The target is an acyl-CoA thioesterase from Rhodobacterales.

Target sequence: MTIYKLHLQVLCHHCDATGIVHFPRYSEMAMHVVESWFDEALDWSFARMIGGESASVPVVRCDAEYPRASRLGDHLVWRLSVQRIGRSAIDLDLAATCGGEARVKMALTLVLSDLDVIRPRHWPEGVRARMADYLSGAFQG

Starting minibinder sequence: DEPWFKARLYSGGYDNSSFFGNMEKVFKIYREIVGDDFYVTEKQQKELDKKIEKLNKKNKKIYEKLVKS

Modelled complex:
Amino acid sequence: MTIYKLHLQVLCHHCDATGIVHFPRYSEMAMHVVESWFDEALDWSFARMIGGESASVPVVRCDAEYPRASRLGDHLVWRLSVQRIGRSAIDLDLAATCGGEARVKMALTLVLSDLDVIRPRHWPEGVRARMADYLSGAFQG
Amino acid sequence: DEPWFKARLYSGGYDNSSFFGNMEKVFKIYREIVGDDFYVTEKQQKELDKKIEKLNKKNKKIYEKLVKS
Repeated sequence: MTIYKLHLQVLCHHCDATGIVHFPRYSEMAMHVVESWFDEALDWSFARMIGGESASVPVVRCDAEYPRASRLGDHLVWRLSVQRIGRSAIDLDLAATCGGEARVKMALTLVLSDLDVIRPRHWPEGVRARMADYLSGAFQG
Repeated sequence: DEPWFKARLYSGGYDNSSFFGNMEKVFKIYREIVGDDFYVTEKQQKELDKKIEKLNKKNKKIYEKLVKS
């Protein structure tokens, strides 16, 4: 089982006026991790998917938990693993820690779809095979 | 002991802007019920869940159709 890791620093635009992360911004960081994972691990960047194949992977479900606040300048370690791979959908587990302390846990469902027409597509076989390298039984913090 | 805030959100759109926008709506609901506090009581969490479910009403049906295929 492989876990995808990405280090992201909390920046000013993630925060409210007091320097505390505005919790919807964790969703933007999470999508940064997902995009990076598609490019680096799956060999299928969003640029190629959208621009070259007229497809996208919208998020259709998000379960989120926010155990502790993060502050401007915090270094977050994001971890991504795959819970389940369907024909056109994927369930991802994401979590971010700072100094080992949990800051956010997210479960996302993405669906591969036509860009301009709401129509699910099946994962390309090579992409699906590379996704499987990240399968886990459950995310463990 | 860790206080938990949790939310289940369904996005109905096929682009990331509807996901981010809907999460901002969840934040507005959070501020109405909890204010600036980071500790969420069991009663507040139930109230949050109720309002978030209203937000999710249409999109949950879309989600169920998509994952079935």

All structures and effects of substitutions described here come from computational prediction, not from measurement.

Q: Binder A7, on the first strand, hydrogen-bonds backbone to backbone with target A64. What does A7L do?

A: The modelled interface improves greatly, and this design becomes the parent sequence. Leucine keeps the backbone bond and adds packing against target A64 and Y66, probably covering nonpolar surface that alanine cannot reach. Elsewhere, binder E24 loses its hydrogen bond to target H22.

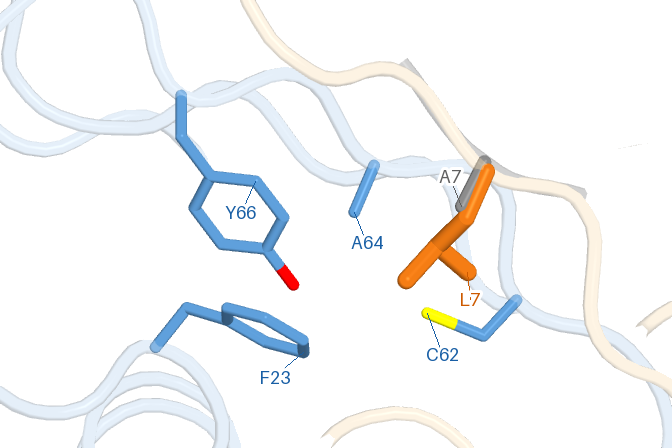
A7L near target F23, C62, A64 and Y66, with the old side chain gray, the new one orange and the target's residues blue. Throughout, dashed lines are the polar contacts of just the one model drawn; the discussion ignores those that don't recur across predictions.

Q: Binder Y14, in a loop, rests against target P58. How does Y14P fare?

A: Predicted binding is about the same, so the parent sequence stays. Proline lies against target D116, V117 and I118, and its backbone bonds to target S56. One set of contacts seems to replace the other evenly.

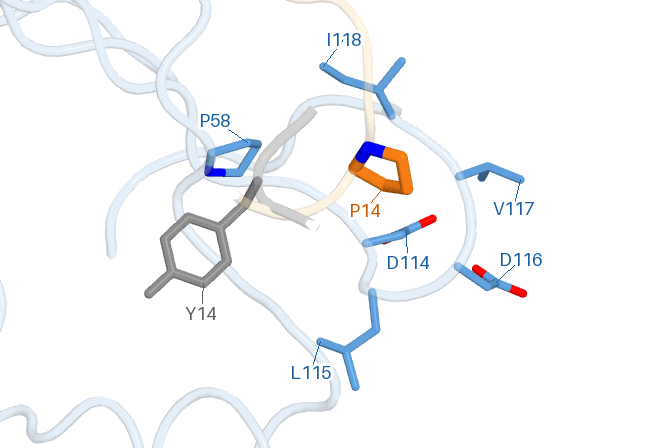
Y14P among target P58 and D114 to I118, with the old binder superimposed on the new pose.

Q: Binder P3 has no steady contact, S11 bonds to the backbone of target V59 and V60, and helical M23 touches target F23, P24 and S27. What comes of P3I+S11A+M23L?

A: The design is predicted to bind better and becomes the parent sequence, with A7L retained. I3 still has no steady partner, A11 keeps the backbone bond to target V60 and packs there, and L23 touches only target F23. Binder Y14 gains hydrogen bonds to target S113 and D114, while binder L7 loses its packing. The gain cannot be assigned to one substitution.

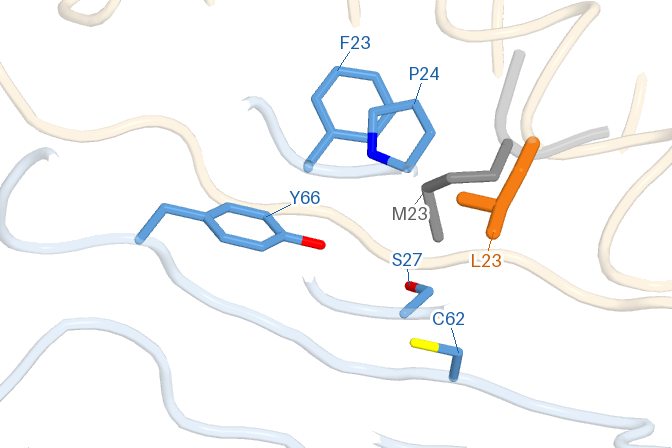
M23L beside target F23, P24, S27, C62 and Y66.

Q: Binder L7 pairs with target A64. In the first helix, binder F19 contacts target S27, V59 and C62, and binder F20 contacts target S27, E28 and M31. What happens with L7W+F19H+F20L?

A: The modelled interface deteriorates sharply. W7 adds contacts with target C62, A64 and Y66, but H19 loses target S27, and L20 only grazes target E28. Weaker packing against the target's helix may outweigh anything tryptophan contributes.

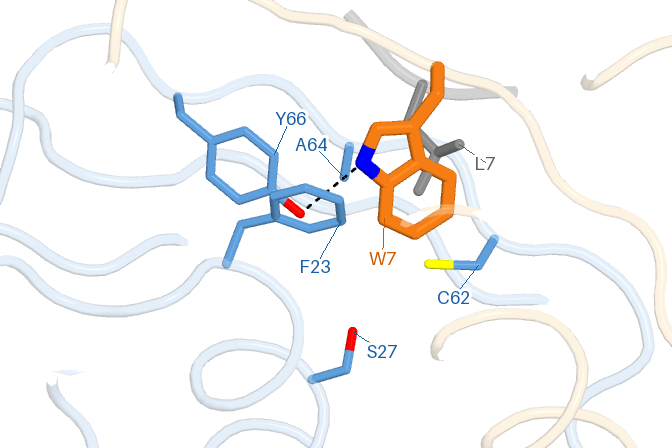
L7W with target F23, S27, C62, A64 and Y66.

Q: Binder A11 sits on target V60. Binder Y14 bonds to target S56, S113 and D114 and touches P58, L115 and I118, while binder F38, in a loop, lies on target Y66, R68 and A69. What about A11S+Y14K+F38T?

A: This design is predicted to bind worse. S11 keeps alanine's contacts, but K14 retains only target I118, and T38 only target A69. Removing both aromatic rings plausibly leaves too little surface buried.

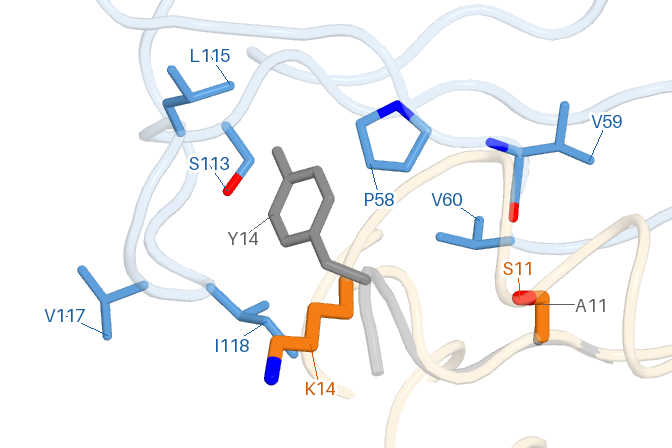
Y14K and A11S near target P58, V59, V60, S113 and I118.

Q: Binder L9 pairs with the backbone of target C62, F20 lies on target S27, E28 and M31, and F27 covers target H22, F23 and P24. What is the effect of L9I+F20Q+F27L?

A: Predicted binding is much worse. I9 and L27 keep their predecessors' partners, whereas Q20 trades its packing for a hydrogen bond to target S27. That makes position 20 the likeliest cause, though it is not changed alone here.

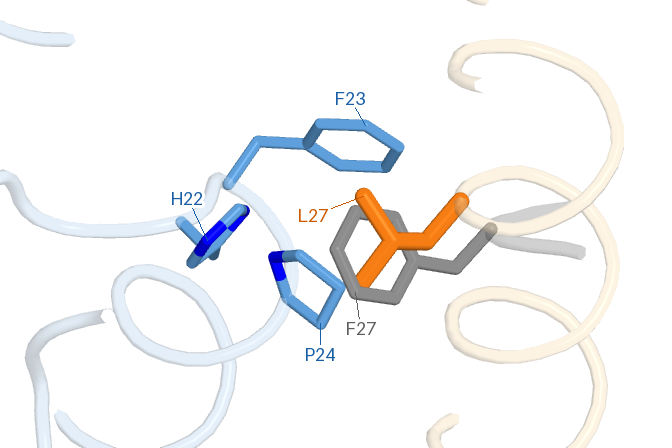
F27L against target H22, F23 and P24.

Q: Binder F20 presses its ring against target S27, E28 and M31. What follows from F20Y, which adds a hydroxyl?

A: The modelled interface deteriorates severely, and the binder can no longer be placed with confidence. There are no reliable new contacts to read. The site may lack room for the hydroxyl, or may bury it without a partner.

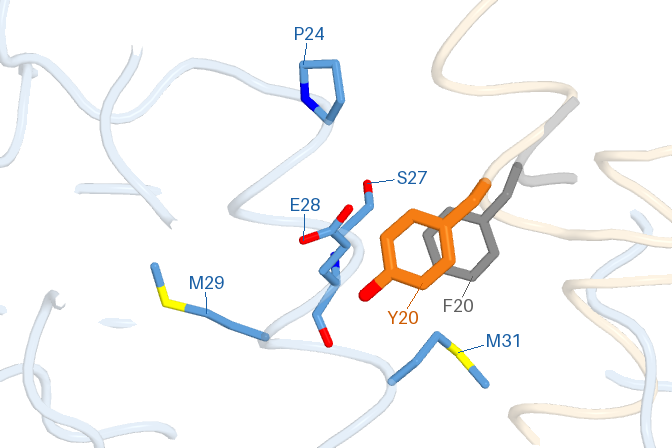
F20Y near target P24, S27, E28 and M31, superimposed on the parent's pose.

Q: In the current parent sequence, binder Y14 bonds to target S56, S113 and D114 and touches P58, L115 and I118. What does Y14P do in this setting?

A: The modelled interface is essentially unchanged, and tyrosine stays. Proline again meets target D116, V117 and I118, with a backbone bond to S56, and binder N16 gains contacts with target P58 and V59. Tyrosine's hydrogen bonds therefore appear replaceable.

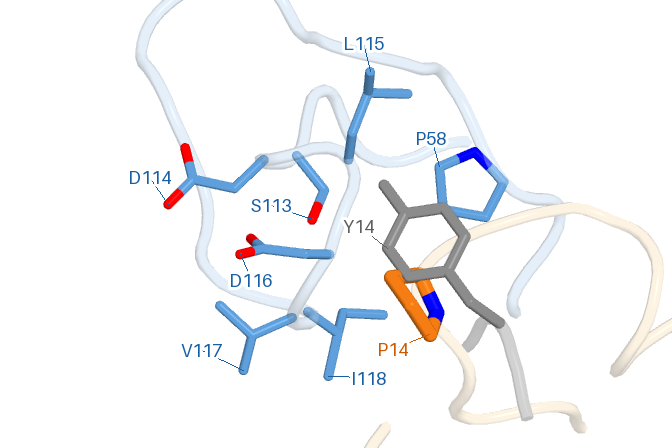
Y14P alongside target P58 and S113 to I118.

Q: Binder K6 brushes target A64 and E65, L23 rests on target F23, and E24 forms a salt bridge with target R25. How does K6Q+L23K+E24F turn out?

A: The design is predicted to bind far worse, with no dependable binding position. Placing a charge against the ring of target F23 and removing the salt bridge could each contribute, but their effects cannot be separated.

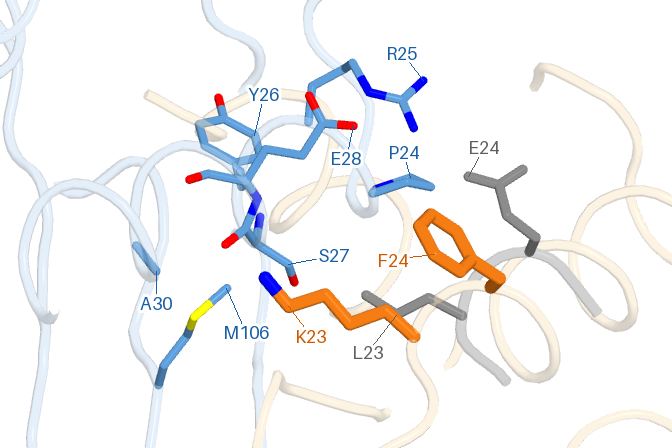
E24F and L23K near target P24, R25, S27 and E28, superimposed on the parent's pose.

Q: Binder L23 contacts target F23. What happens when L23M restores the starting residue?

A: The modelled interface deteriorates greatly, and the binder's placement becomes uncertain. Leucine's branched, less flexible side chain may suit this parent sequence. Yet earlier designs dock with methionine here, so the contacts do not explain so large a drop.

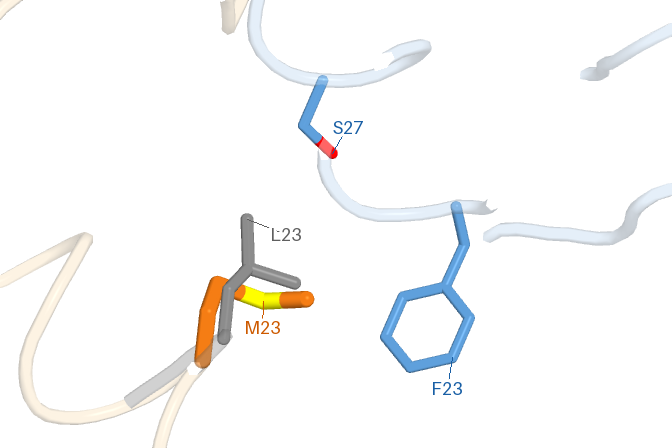
L23M beside target F23 and S27, superimposed on the parent's pose.

Q: Binder Y63, on the second helix, lies across target V60, R61 and T109. What does Y63V change?

A: Predicted binding becomes much worse. Valine reaches only target V60, and binder Y14 loses its bonds to target S113 and D114. A long, flat side chain seems necessary to span these neighbouring target strands.

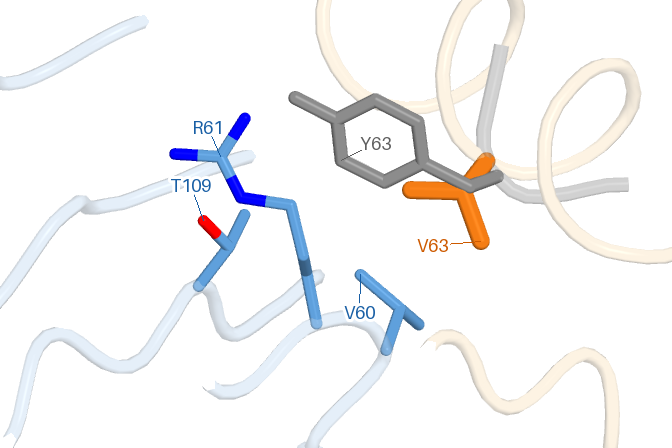
Y63V facing target V60, R61 and T109.

Q: Binder A11 touches target V60, Y14 bonds to target S56, S113 and D114, and F38 covers target Y66, R68 and A69. What results from A11S+Y14F+F38G?

A: The modelled interface deteriorates markedly. S11 holds on to target V60, F14 touches only target I118, and G38 has no steady contact. Since position 14 can do without tyrosine, losing the ring at 38 is a plausible cause, although phenylalanine at 14 may also cost something.

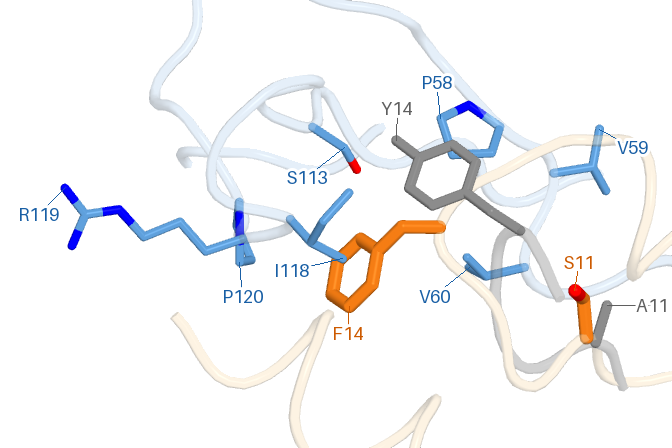
Y14F and A11S near target P58, V60, S113 and I118, with the old binder superimposed on the new pose.

Q: Binder F27 sits against target H22, F23 and P24. How does F27H compare?

A: The design is predicted to bind about as well, and the parent sequence is kept. Histidine loses target H22 but stays on F23 and P24. A smaller, more polar ring apparently supplies enough of the same packing.

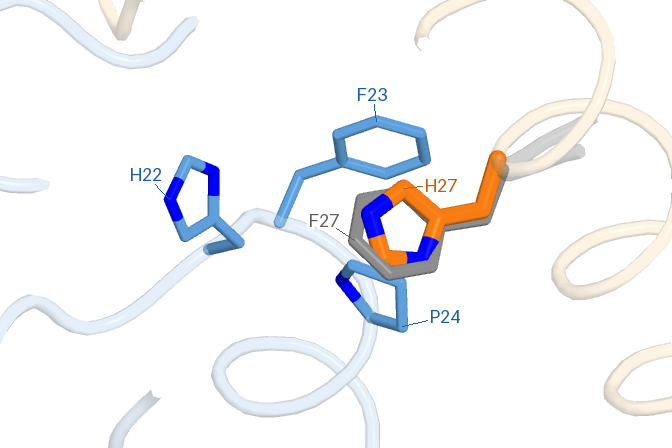
F27H next to target H22, F23 and P24.

Q: Binder F19 contacts target S27, V59 and C62, L23 contacts target F23, and D36 just reaches target H22. What comes of F19L+L23R+D36E?

A: Predicted binding is far worse, and no trustworthy arrangement of the complex emerges. Arginine brings a charge to a nonpolar contact, as lysine did, and leucine may underfill the space at 19. Either could be responsible, and D36E is not tested alone.

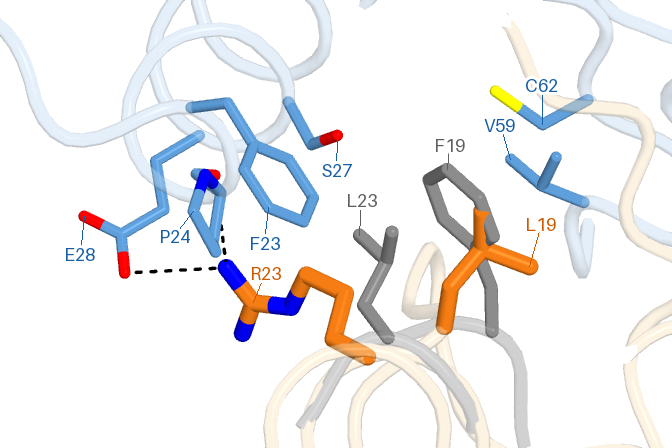
F19L and L23R near target F23, P24, S27, V59 and C62.

Q: Binder F5 lies on target F23 and Y66 and bonds to the latter's backbone, A11 sits on target V60, and G13 grazes target I118. What does F5H+A11R+G13L do?

A: The modelled interface deteriorates heavily, leaving the binder without a convincing position. Histidine may weaken the aromatic cluster, while arginine and leucine may crowd places that hold very small residues. None of these explanations is isolated.

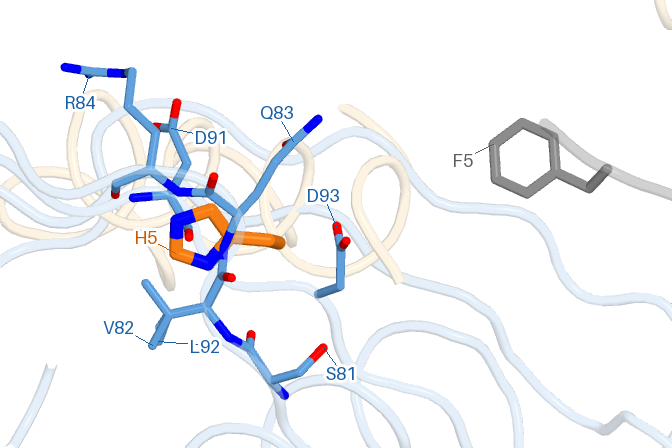
F5H with target S81 to R84 and D91 to D93, the variant superimposed on the parent's pose.

Q: Binder Y14 bonds to target S56, S113 and D114, F20 contacts target S27, E28 and M31, and V67 lightly touches target V60, A89, T109 and V111. What about Y14F+F20W+V67A?

A: The design is predicted to bind much worse. The binder shifts: F14 touches only target I118, W20 loses target M31, and the backbone of A67 bonds to target R84. Tryptophan may be too bulky at 20, which would agree with the tyrosine result, but the other substitutions could also move the binder.

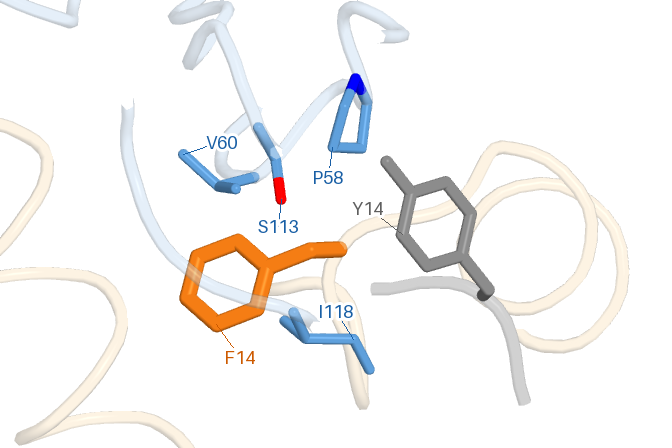
Y14F near target P58, V60, S113 and I118, with the old binder superimposed on the new pose.

Q: Binder A11 rests on target V60, Y14 touches target P58, L115 and I118, and F38 lies on target Y66, R68 and A69. How does A11Y+Y14I+F38L fare?

A: The modelled interface deteriorates steeply. Y11 adds packing on target V59, and I14 meets target V117 and I118 but makes no hydrogen bonds. L38 leaves its old partners for target I20. Loss of the F38 contacts is again a candidate cause, alongside the bulk added at 11.

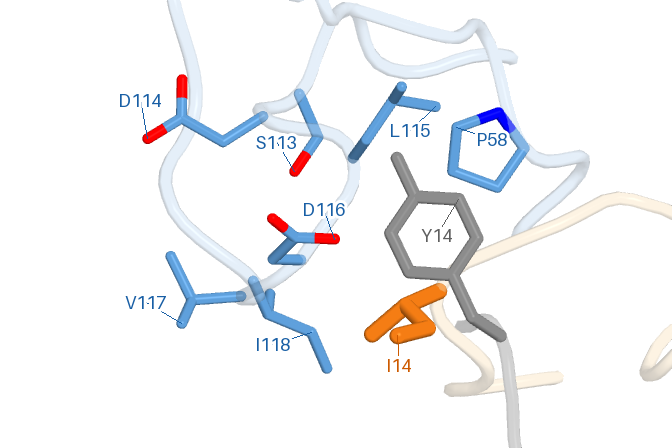
Y14I beside target P58 and S113 to I118.

Q: Binder K6 skims target A64 and E65, L9 pairs with target C62, and L66 nestles against target V111, I118 and P120. What is the effect of K6Q+L9R+L66Y?

A: Predicted binding is far worse, with the binder's position unresolved. Arginine could disturb the pairing strand, and tyrosine could overfill the nonpolar patch, but no new contacts are reliable enough to tell.

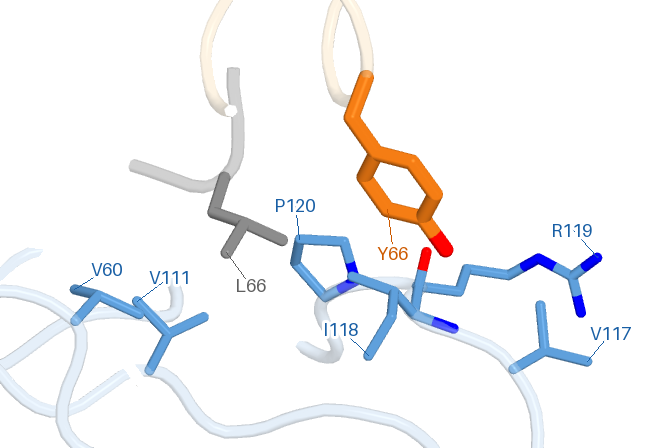
L66Y near target V60, V111, I118 and P120, superimposed on the parent's pose.

The best design overall carries P3I+A7L+S11A+M23L. It is predicted to bind far better than the starting sequence, and its interface is modelled with confidence.

Final sequence: DEIWFKLRLYAGGYDNSSFFGNLEKVFKIYREIVGDDFYVTEKQQKELDKKIEKLNKKNKKIYEKLVKS

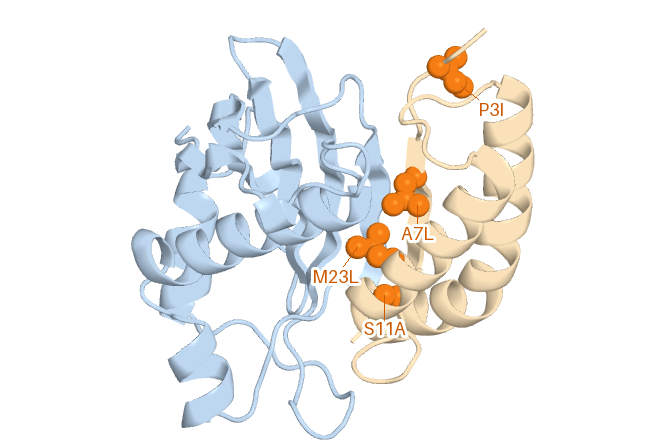
The whole final complex, with the target pale blue, the binder pale orange and the side chains that differ from the start shown as orange spheres.

For this target, the predictions favor a binder whose positions 5, 7, 9 and 11 pair backbone to backbone with target Y66, A64, C62 and V60. Leucine is preferred to alanine at 7, and the best design keeps 11 small.

They also favor nonpolar cover for the target helix from F23 to M31, supplied by binder F5, F19, F20 and L23. Single substitutions support phenylalanine at 20 and, in this background, leucine at 23. Binder Y63 supplies the large ring favored across target V60, R61 and T109. Binder F38 on target Y66, R68 and A69, binder L66 on target V111, I118 and P120, and the salt bridge from binder E24 to target R25 look worth keeping, though they are only changed in combinations. There is more freedom at 14, where proline matches tyrosine, and at 27, where histidine matches phenylalanine.

The predictions argue against adding a hydroxyl at 20, restoring methionine at 23 or shrinking 63 to valine. Less certainly, they disfavor positive charges at 9, 11 and 23 and the loss of the rings at 5, 19 and 38.